# A helical minibinder against a DUF1493 family protein

A tryptophan sits in the middle of this binding site, with phenylalanines around it and acidic residues toward one edge. It belongs to our target, a DUF1493 family protein from the FCB group of bacteria, of which the sequence here may be a single domain. Every verdict on binding below is a prediction drawn from a computed structure, and nothing has been measured.

Target sequence: MRMVMTIATRLEFARQLDKLRNSDISIDEFEEEYFSLTKGMKKDDLDLLLIQDIFFQVWHLYDDFSDDYLQIDEEINSDINRYICFLASNKKCEWPILEGILTTFLTFFTFGYYNKIRRKQLKKFGDLNAWPFISIQEYQNCREKNCREKNEGKE

Starting binder, 84 residues: GYREKAQKAADYALEIANNPDAREELRETARIFYNKFRELLDRGASDEEYRKLIYEFRAFLFYLLWYFDDFDDDKIVSMILALQ

A model of the two together, with the target as the first chain:
Amino acid sequence: MRMVMTIATRLEFARQLDKLRNSDISIDEFEEEYFSLTKGMKKDDLDLLLIQDIFFQVWHLYDDFSDDYLQIDEEINSDINRYICFLASNKKCEWPILEGILTTFLTFFTFGYYNKIRRKQLKKFGDLNAWPFISIQEYQNCREKNCREKNEGKE
Amino acid sequence: GYREKAQKAADYALEIANNPDAREELRETARIFYNKFRELLDRGASDEEYRKLIYEFRAFLFYLLWYFDDFDDDKIVSMILALQ
């Protein structure tokens, strides 16, 4: 049943990201909506793993959760555009599931070290600047498709 | 403030460390967090030190939620939200 609703879940998370960057919801509200959206999803669901990974990348944009709203600059907005584009597509994530990364976290207890190891392992598989797309070309293809569909009245 | 959140986080860490239904490596990690929070609380650490450790402990709670079935998900979510 939940596999049938996977596209709707990706689109809802993309809407949450759009609200966050427009200051329509606070950082705390974004976190609460994330828990509401992902409640009851299977732990090995690939779309759940993608949403978790995007959530963590956005979570890294907050050094301090005491801020009420996400502070946006051009780089952050560009990242969010890319995340929304991928979530709204039918693409499956091609990036590997990193097996040893939890052990690394439990050993070092620092999120910075976790992210360093994650980046080192992933850079062998694709262009991290395009993440979650495997390459910049895949991202540009998605942007062009979305632009054509919007102009044709599709969403 | 951050000291009060650090005390709350220490209480949660101890609760996890003493959960007999949880696998040993998760209990050990929680115990390490508890000891780190106690050290900061005992010496009266700075807000920055509290904030940094709370941040790492919240990341641990996300991992418990995402990758393990040892705990009630609603309980872990409530801990994460309480430490916002």

The binder's third helix supplies most of the starting interface. Its Y55, A59 and F62 surround target W59, while its Y63 and W66 meet target F56. Binder helix 4 covers target F35, and helix 2 rests against target L106 and F109. Salt bridges join binder R58 to target E31 and binder D73 to target K43.

Each variant is made from the best design so far, called the template, and is compared with it. All substitutions are in the binder.

## 1. L81->F

L81->F is predicted to bind far worse. The leucine, in helix 4, lies against target F35. The phenylalanine keeps that contact and reaches target E32, but binder V77 comes away from F35, suggesting that the larger ring disturbs the seating of the helix.

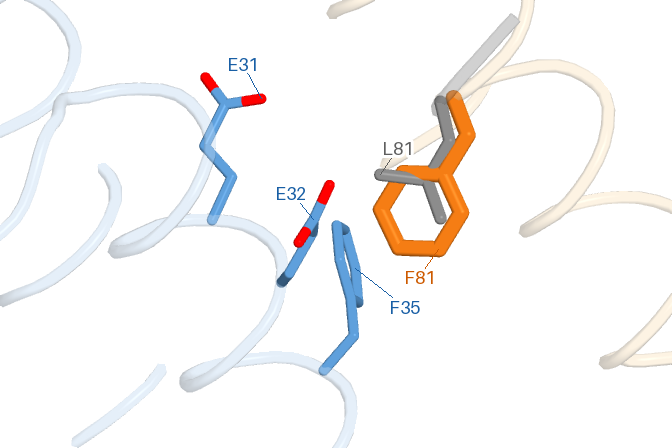
L81->F, with the old side chain in gray, the new one in orange, and target E31, E32 and F35 in blue. Here and below, any dashes link polar atoms that lie close in one sampled model; the text goes by what most predictions agree on, which may be fewer bonds.

## 2. Y55->A + Q84->M

Y55->A + Q84->M gives a much poorer predicted binder. In the template, Y55 touches target W59 and F111, while the terminal Q84 meets target D28 and hydrogen bonds to target E31. The variant cannot be placed reliably on the target, so there are no new contacts to read, and either substitution could be responsible.

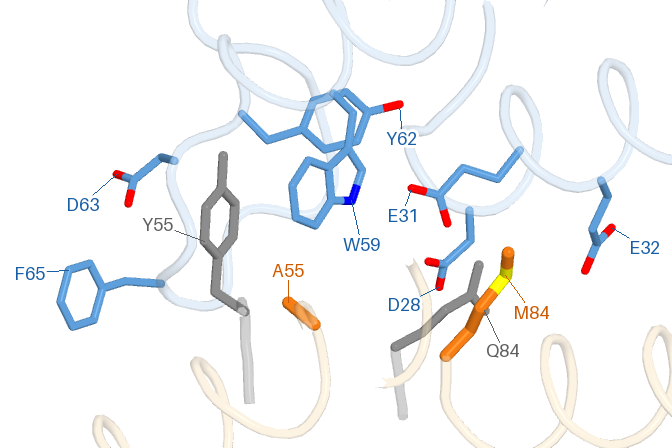
Y55->A + Q84->M, shown with target residues including D28, E31, W59 and F65.

## 3. W66->H

With W66->H, the modelled interaction gets weaker. The tryptophan, late in helix 3, nestles among target Y34, Q52, F55 and F56 and hydrogen bonds to Y34. Histidine hydrogen bonds to both Y34 and Q52 and touches target I101, but gives up the aromatic packing. Binder Y55 and E56 also lose target F111. The added hydrogen bond seems a poor trade for nonpolar surface.

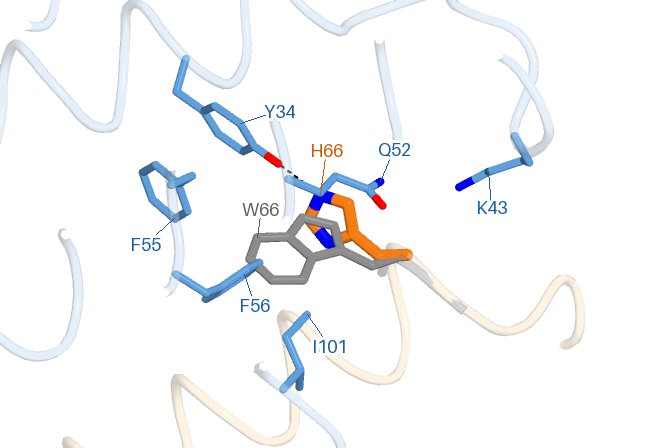
W66->H among target Y34, Q52, F55, F56 and I101.

## 4. W66->N

W66->N is expected to hurt binding. Of the tryptophan's partners, asparagine retains only target Q52, to which it hydrogen bonds, and nearby binder Y63 loses its packing against target F56 and Y114. A short amide probably leaves this aromatic pocket underfilled.

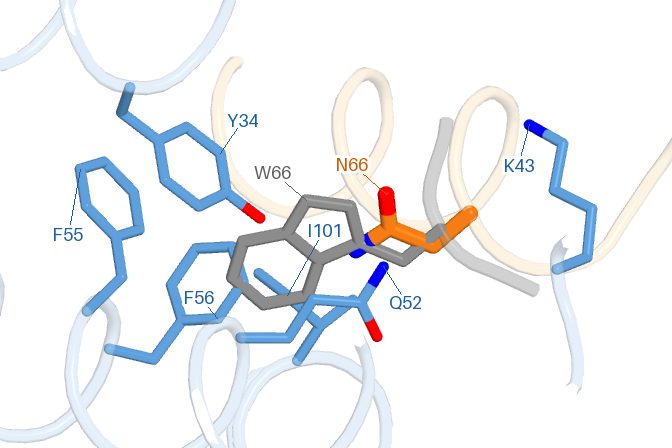
W66->N beside target Y34, Q52, F55 and F56.

## 5. W66->Q

The W66->Q variant is predicted to bind worse. Glutamine is longer than asparagine, yet it too engages only target Q52. Binder F33 and F62 pick up target F105 and I101, respectively, while binder Y55 and E56 let go of target F111. Extra reach apparently does not make a polar group suit this pocket.

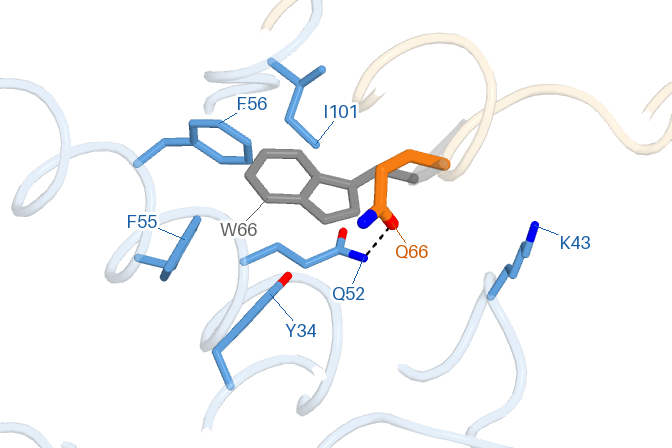
W66->Q with target Y34, Q52, F55, F56 and I101.

## 6. E56->S

E56->S makes a poorer predicted binder. The glutamate, in helix 3, lies along target T110 and F111 and hydrogen bonds to the F111 backbone. Serine touches target F108 instead, and the binder shifts, with its F62 and W66 gaining target I101 and its Y63 losing packing with target F56 and Y114. In this template, the long side chain may help hold the binder's orientation.

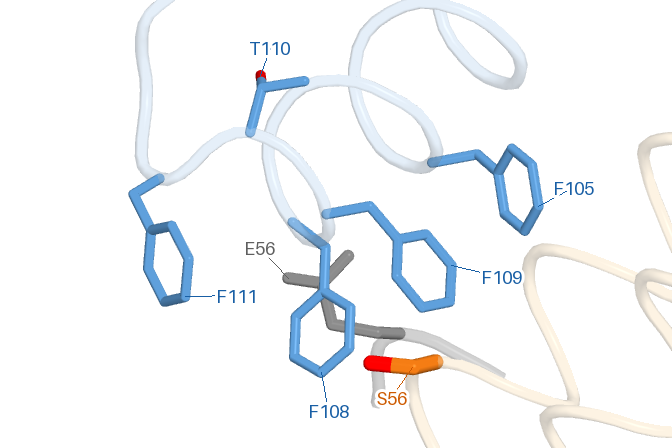
E56->S near target F108, T110 and F111.

## 7. E39->D + A59->E

E39->D + A59->E is predicted to bind better, and the pair is carried into a new template. Binder position 39, in helix 2, makes no lasting target contact before or after. Binder A59 touches target W59 and F111, whereas glutamate lies against target F56 and W59 and hydrogen bonds to target H60. Binder Y55 trades target F111 for D63 and F65, and binder E56 loses its hold on target T110 and F111.

Glutamate plausibly fits because its methylenes can cover aromatic rings while its carboxylate reaches the histidine. That makes position 59 the likelier contributor, although this variant does not separate the substitutions.

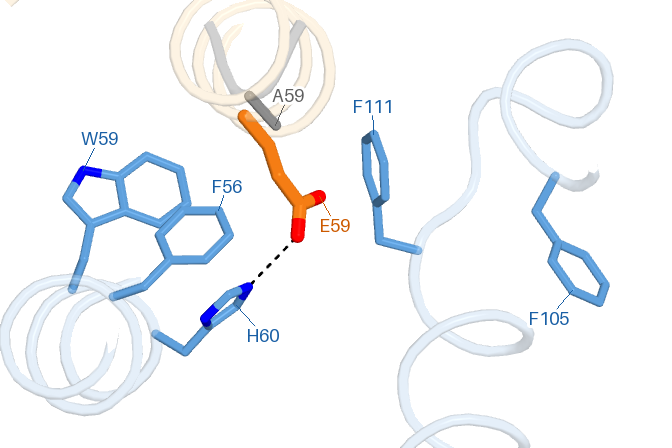
A59->E with target F56, W59, H60 and F111.

## 8. Y55->K

Y55->K leaves predicted binding about the same, so the template keeps tyrosine. Lysine at this helix 3 position preserves the contact with target W59 and drops those with target D63 and F65. Its aliphatic stem may be enough to cover the tryptophan, and the outer contacts appear to add little.

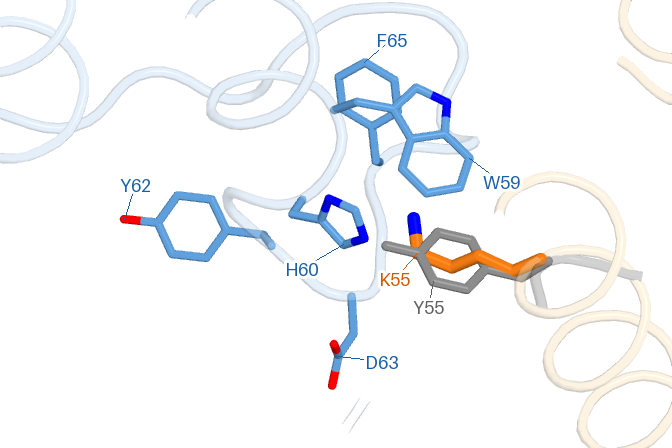
Y55->K alongside target W59, D63 and F65.

## 9. Y2->F + F62->V

The modelled interaction weakens with Y2->F + F62->V. Binder Y2, in helix 1, only grazes the target loop from D64 to S66, and phenylalanine settles against F65 there. Binder F62 is central, spanning target F35, F55, F56 and W59, of which valine reaches only W59. Binder E59 also loses W59. Removing the central ring is the more probable cause, though neither change is tested alone.

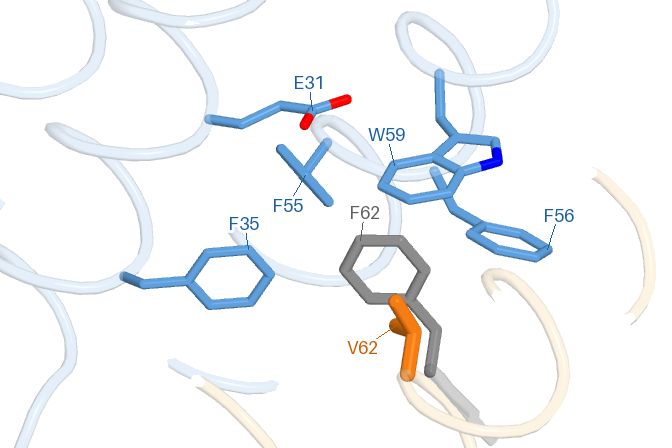
F62->V amid target F35, F55, F56 and W59.

## 10. W66->F

W66->F yields a better predicted binder and joins the template. Phenylalanine keeps the packing with target Y34, Q52, F55 and F56, without the hydrogen bond to Y34. Binder F60 gains target F111 and binder F68 gains target L102, while binder R58 and E59 lose target W59 and F56, respectively. Set beside the polar substitutions, this suggests that the pocket values a hydrophobic ring above a hydrogen bond.

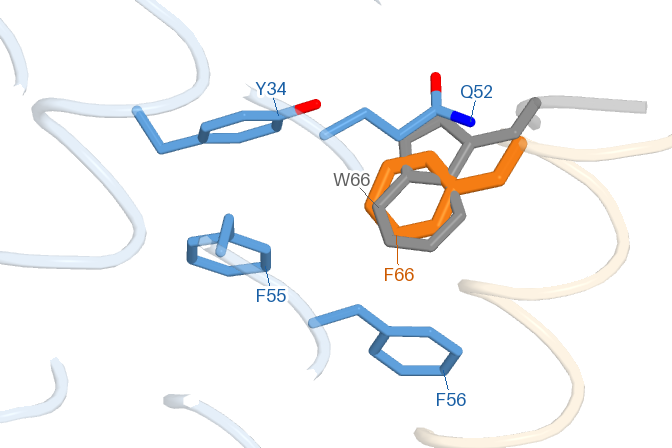
W66->F surrounded by target Y34, Q52, F55 and F56.

## 11. V77->T

V77->T makes little difference to predicted binding, and valine stays. Both side chains touch target F35 from helix 4. Threonine has nearly the same branched shape as valine, which probably explains why its hydroxyl is tolerated.

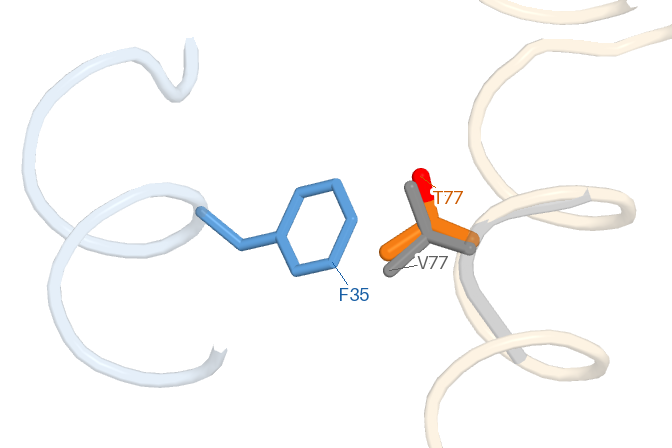
V77->T next to target F35.

## 12. E59->V

E59->V is expected to hurt binding badly. The template's glutamate touches target W59 and F111 and hydrogen bonds to target H60. Valine contacts target F56, W59, T104 and F108 but cannot make that bond. The binder shifts, and its F62 and Y63 both leave target F56. This supports the idea that the link to H60 keeps helix 3 in register.

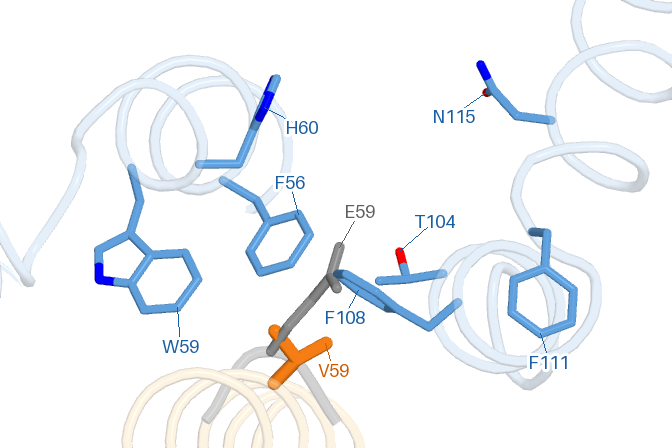
E59->V with target F56, W59, H60, T104 and F108.

## 13. L81->W

With L81->W, the modelled interaction gets much weaker. Tryptophan adds target E31 and E32 to the leucine's contact with F35, but binder I80 loses F35 and binder Q84 loses its hydrogen bond to the target D28 backbone. New contacts farther off, including a salt bridge from binder R51 to target D63, do not compensate. As with phenylalanine, bulk here seems to displace neighbors in helix 4.

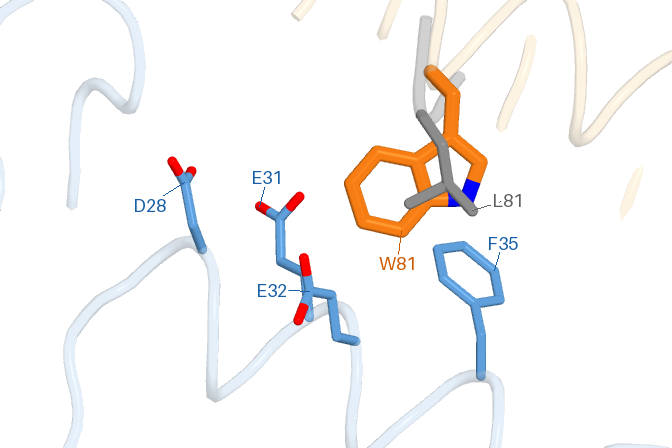
L81->W facing target D28, E31, E32 and F35.

## 14. Y63->L

Y63->L is predicted to bind better and is carried forward. The tyrosine, in helix 3, contacts target F56, L102, F111 and Y114 and hydrogen bonds to target N115. Leucine keeps F56 and Y114 and adds target L106.

The surroundings rearrange as well. Binder I32 and K36 take over target F111 from binder F60, binder Y67 hydrogen bonds to target Y114, and binder F68 leaves target L102. The smaller side chain may let this part of the target settle against helix 2.

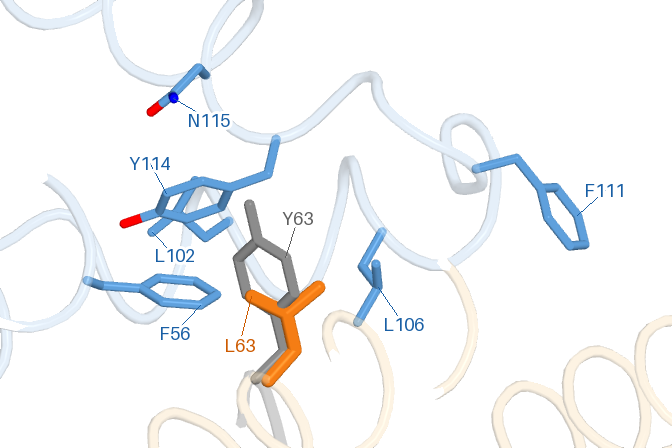
Y63->L among target F56, L102, L106, F111, Y114 and N115.

## 15. E56->T + Q84->G

E56->T + Q84->G produces a far poorer predicted binder, with no dependable model of the complex. In this template, E56 only brushes target F111, whereas Q84 hydrogen bonds to target E31 and the backbone of target D28. Losing that terminal anchor is a reasonable suspicion, but a branched threonine could also unsettle helix 3, and the effects cannot be separated.

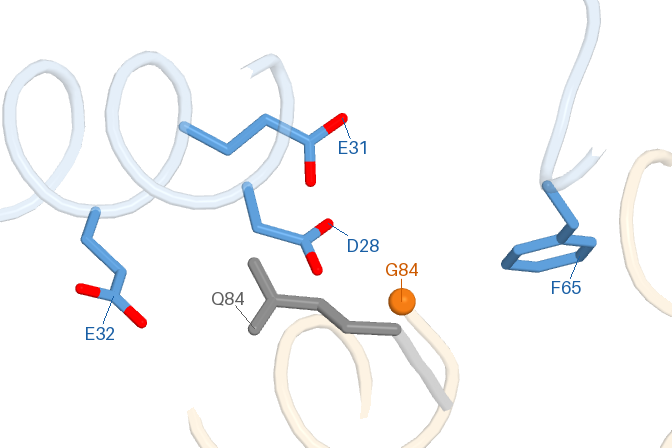
Q84->G with target D28, E31 and E32.

## 16. F66->L

The F66->L variant is predicted to bind much worse. Leucine still touches target Q52 and F56 but no longer reaches target Y34 or F55, and binder F62 loses target E31. Hydrophobicity alone therefore seems insufficient, and the pocket probably needs the breadth of a flat ring.

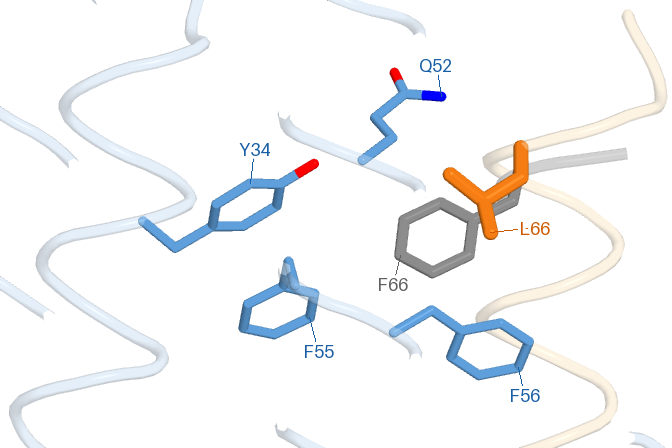
F66->L beside target Y34, Q52, F55 and F56.

## 17. E56->L

With E56->L, the modelled interaction is essentially unchanged, and the template keeps glutamate. Leucine turns a glancing contact with target F111 into a steady one, to no evident benefit. Unlike in the starting design, the glutamate here has no backbone hydrogen bond to lose, which may explain why this substitution is tolerated when serine is not in variant 6.

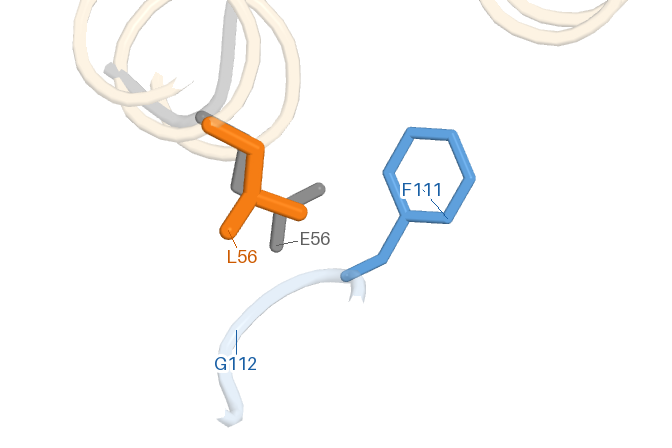
E56->L near target F111 and G112.

## The resulting design

The best design is variant 14, which carries E39->D + A59->E + Y63->L + W66->F. It is predicted to bind far better than the starting design, and its interface is modelled with confidence.

Final binder: GYREKAQKAADYALEIANNPDAREELRETARIFYNKFRDLLDRGASDEEYRKLIYEFREFLFLLLFYFDDFDDDKIVSMILALQ

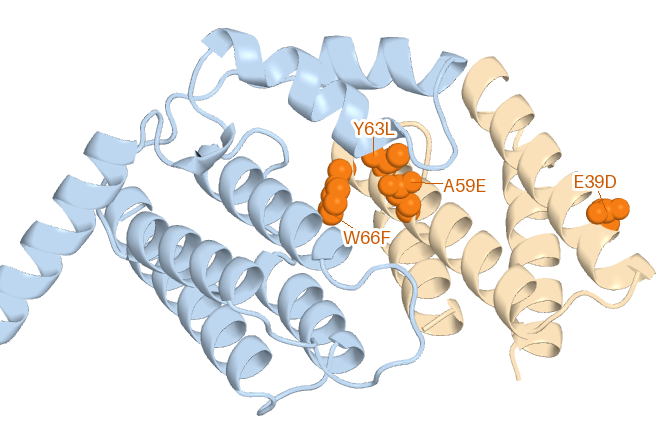
The whole final complex, with the target in pale blue, the binder in pale orange, and side chains that differ from the start as orange spheres.

## What this target wants

The predictions favor a helix that lays hydrophobic rings into the target's aromatic cluster. Binder F62 spans target F35, F55, F56 and W59 and looks worth keeping, although it is only changed as part of a pair. At binder position 66, phenylalanine does best, tryptophan comes next, and polar residues or leucine are disfavored. Leucine is preferred to tyrosine at binder position 63, facing target L106 and Y114.

The favored polar contacts are specific. Binder E59 reaches target H60, and replacing it with valine is predicted to be very costly. Binder Q84 hydrogen bonds to target D28 and E31, and both variants that remove it fare badly, though each carries a second substitution. The salt bridges from binder R58 and D73 to target E31 and K43 are present in the final model, but their importance is untested.

Over target F35, the models favor modest side chains on binder helix 4, with valine or threonine at 77 and leucine at 81. There is some latitude at binder positions 55 and 56, which accept lysine and leucine, respectively, in the templates tested. The predictions argue against aromatic bulk at 81, and against giving up ring packing at 66 for extra hydrogen bonds.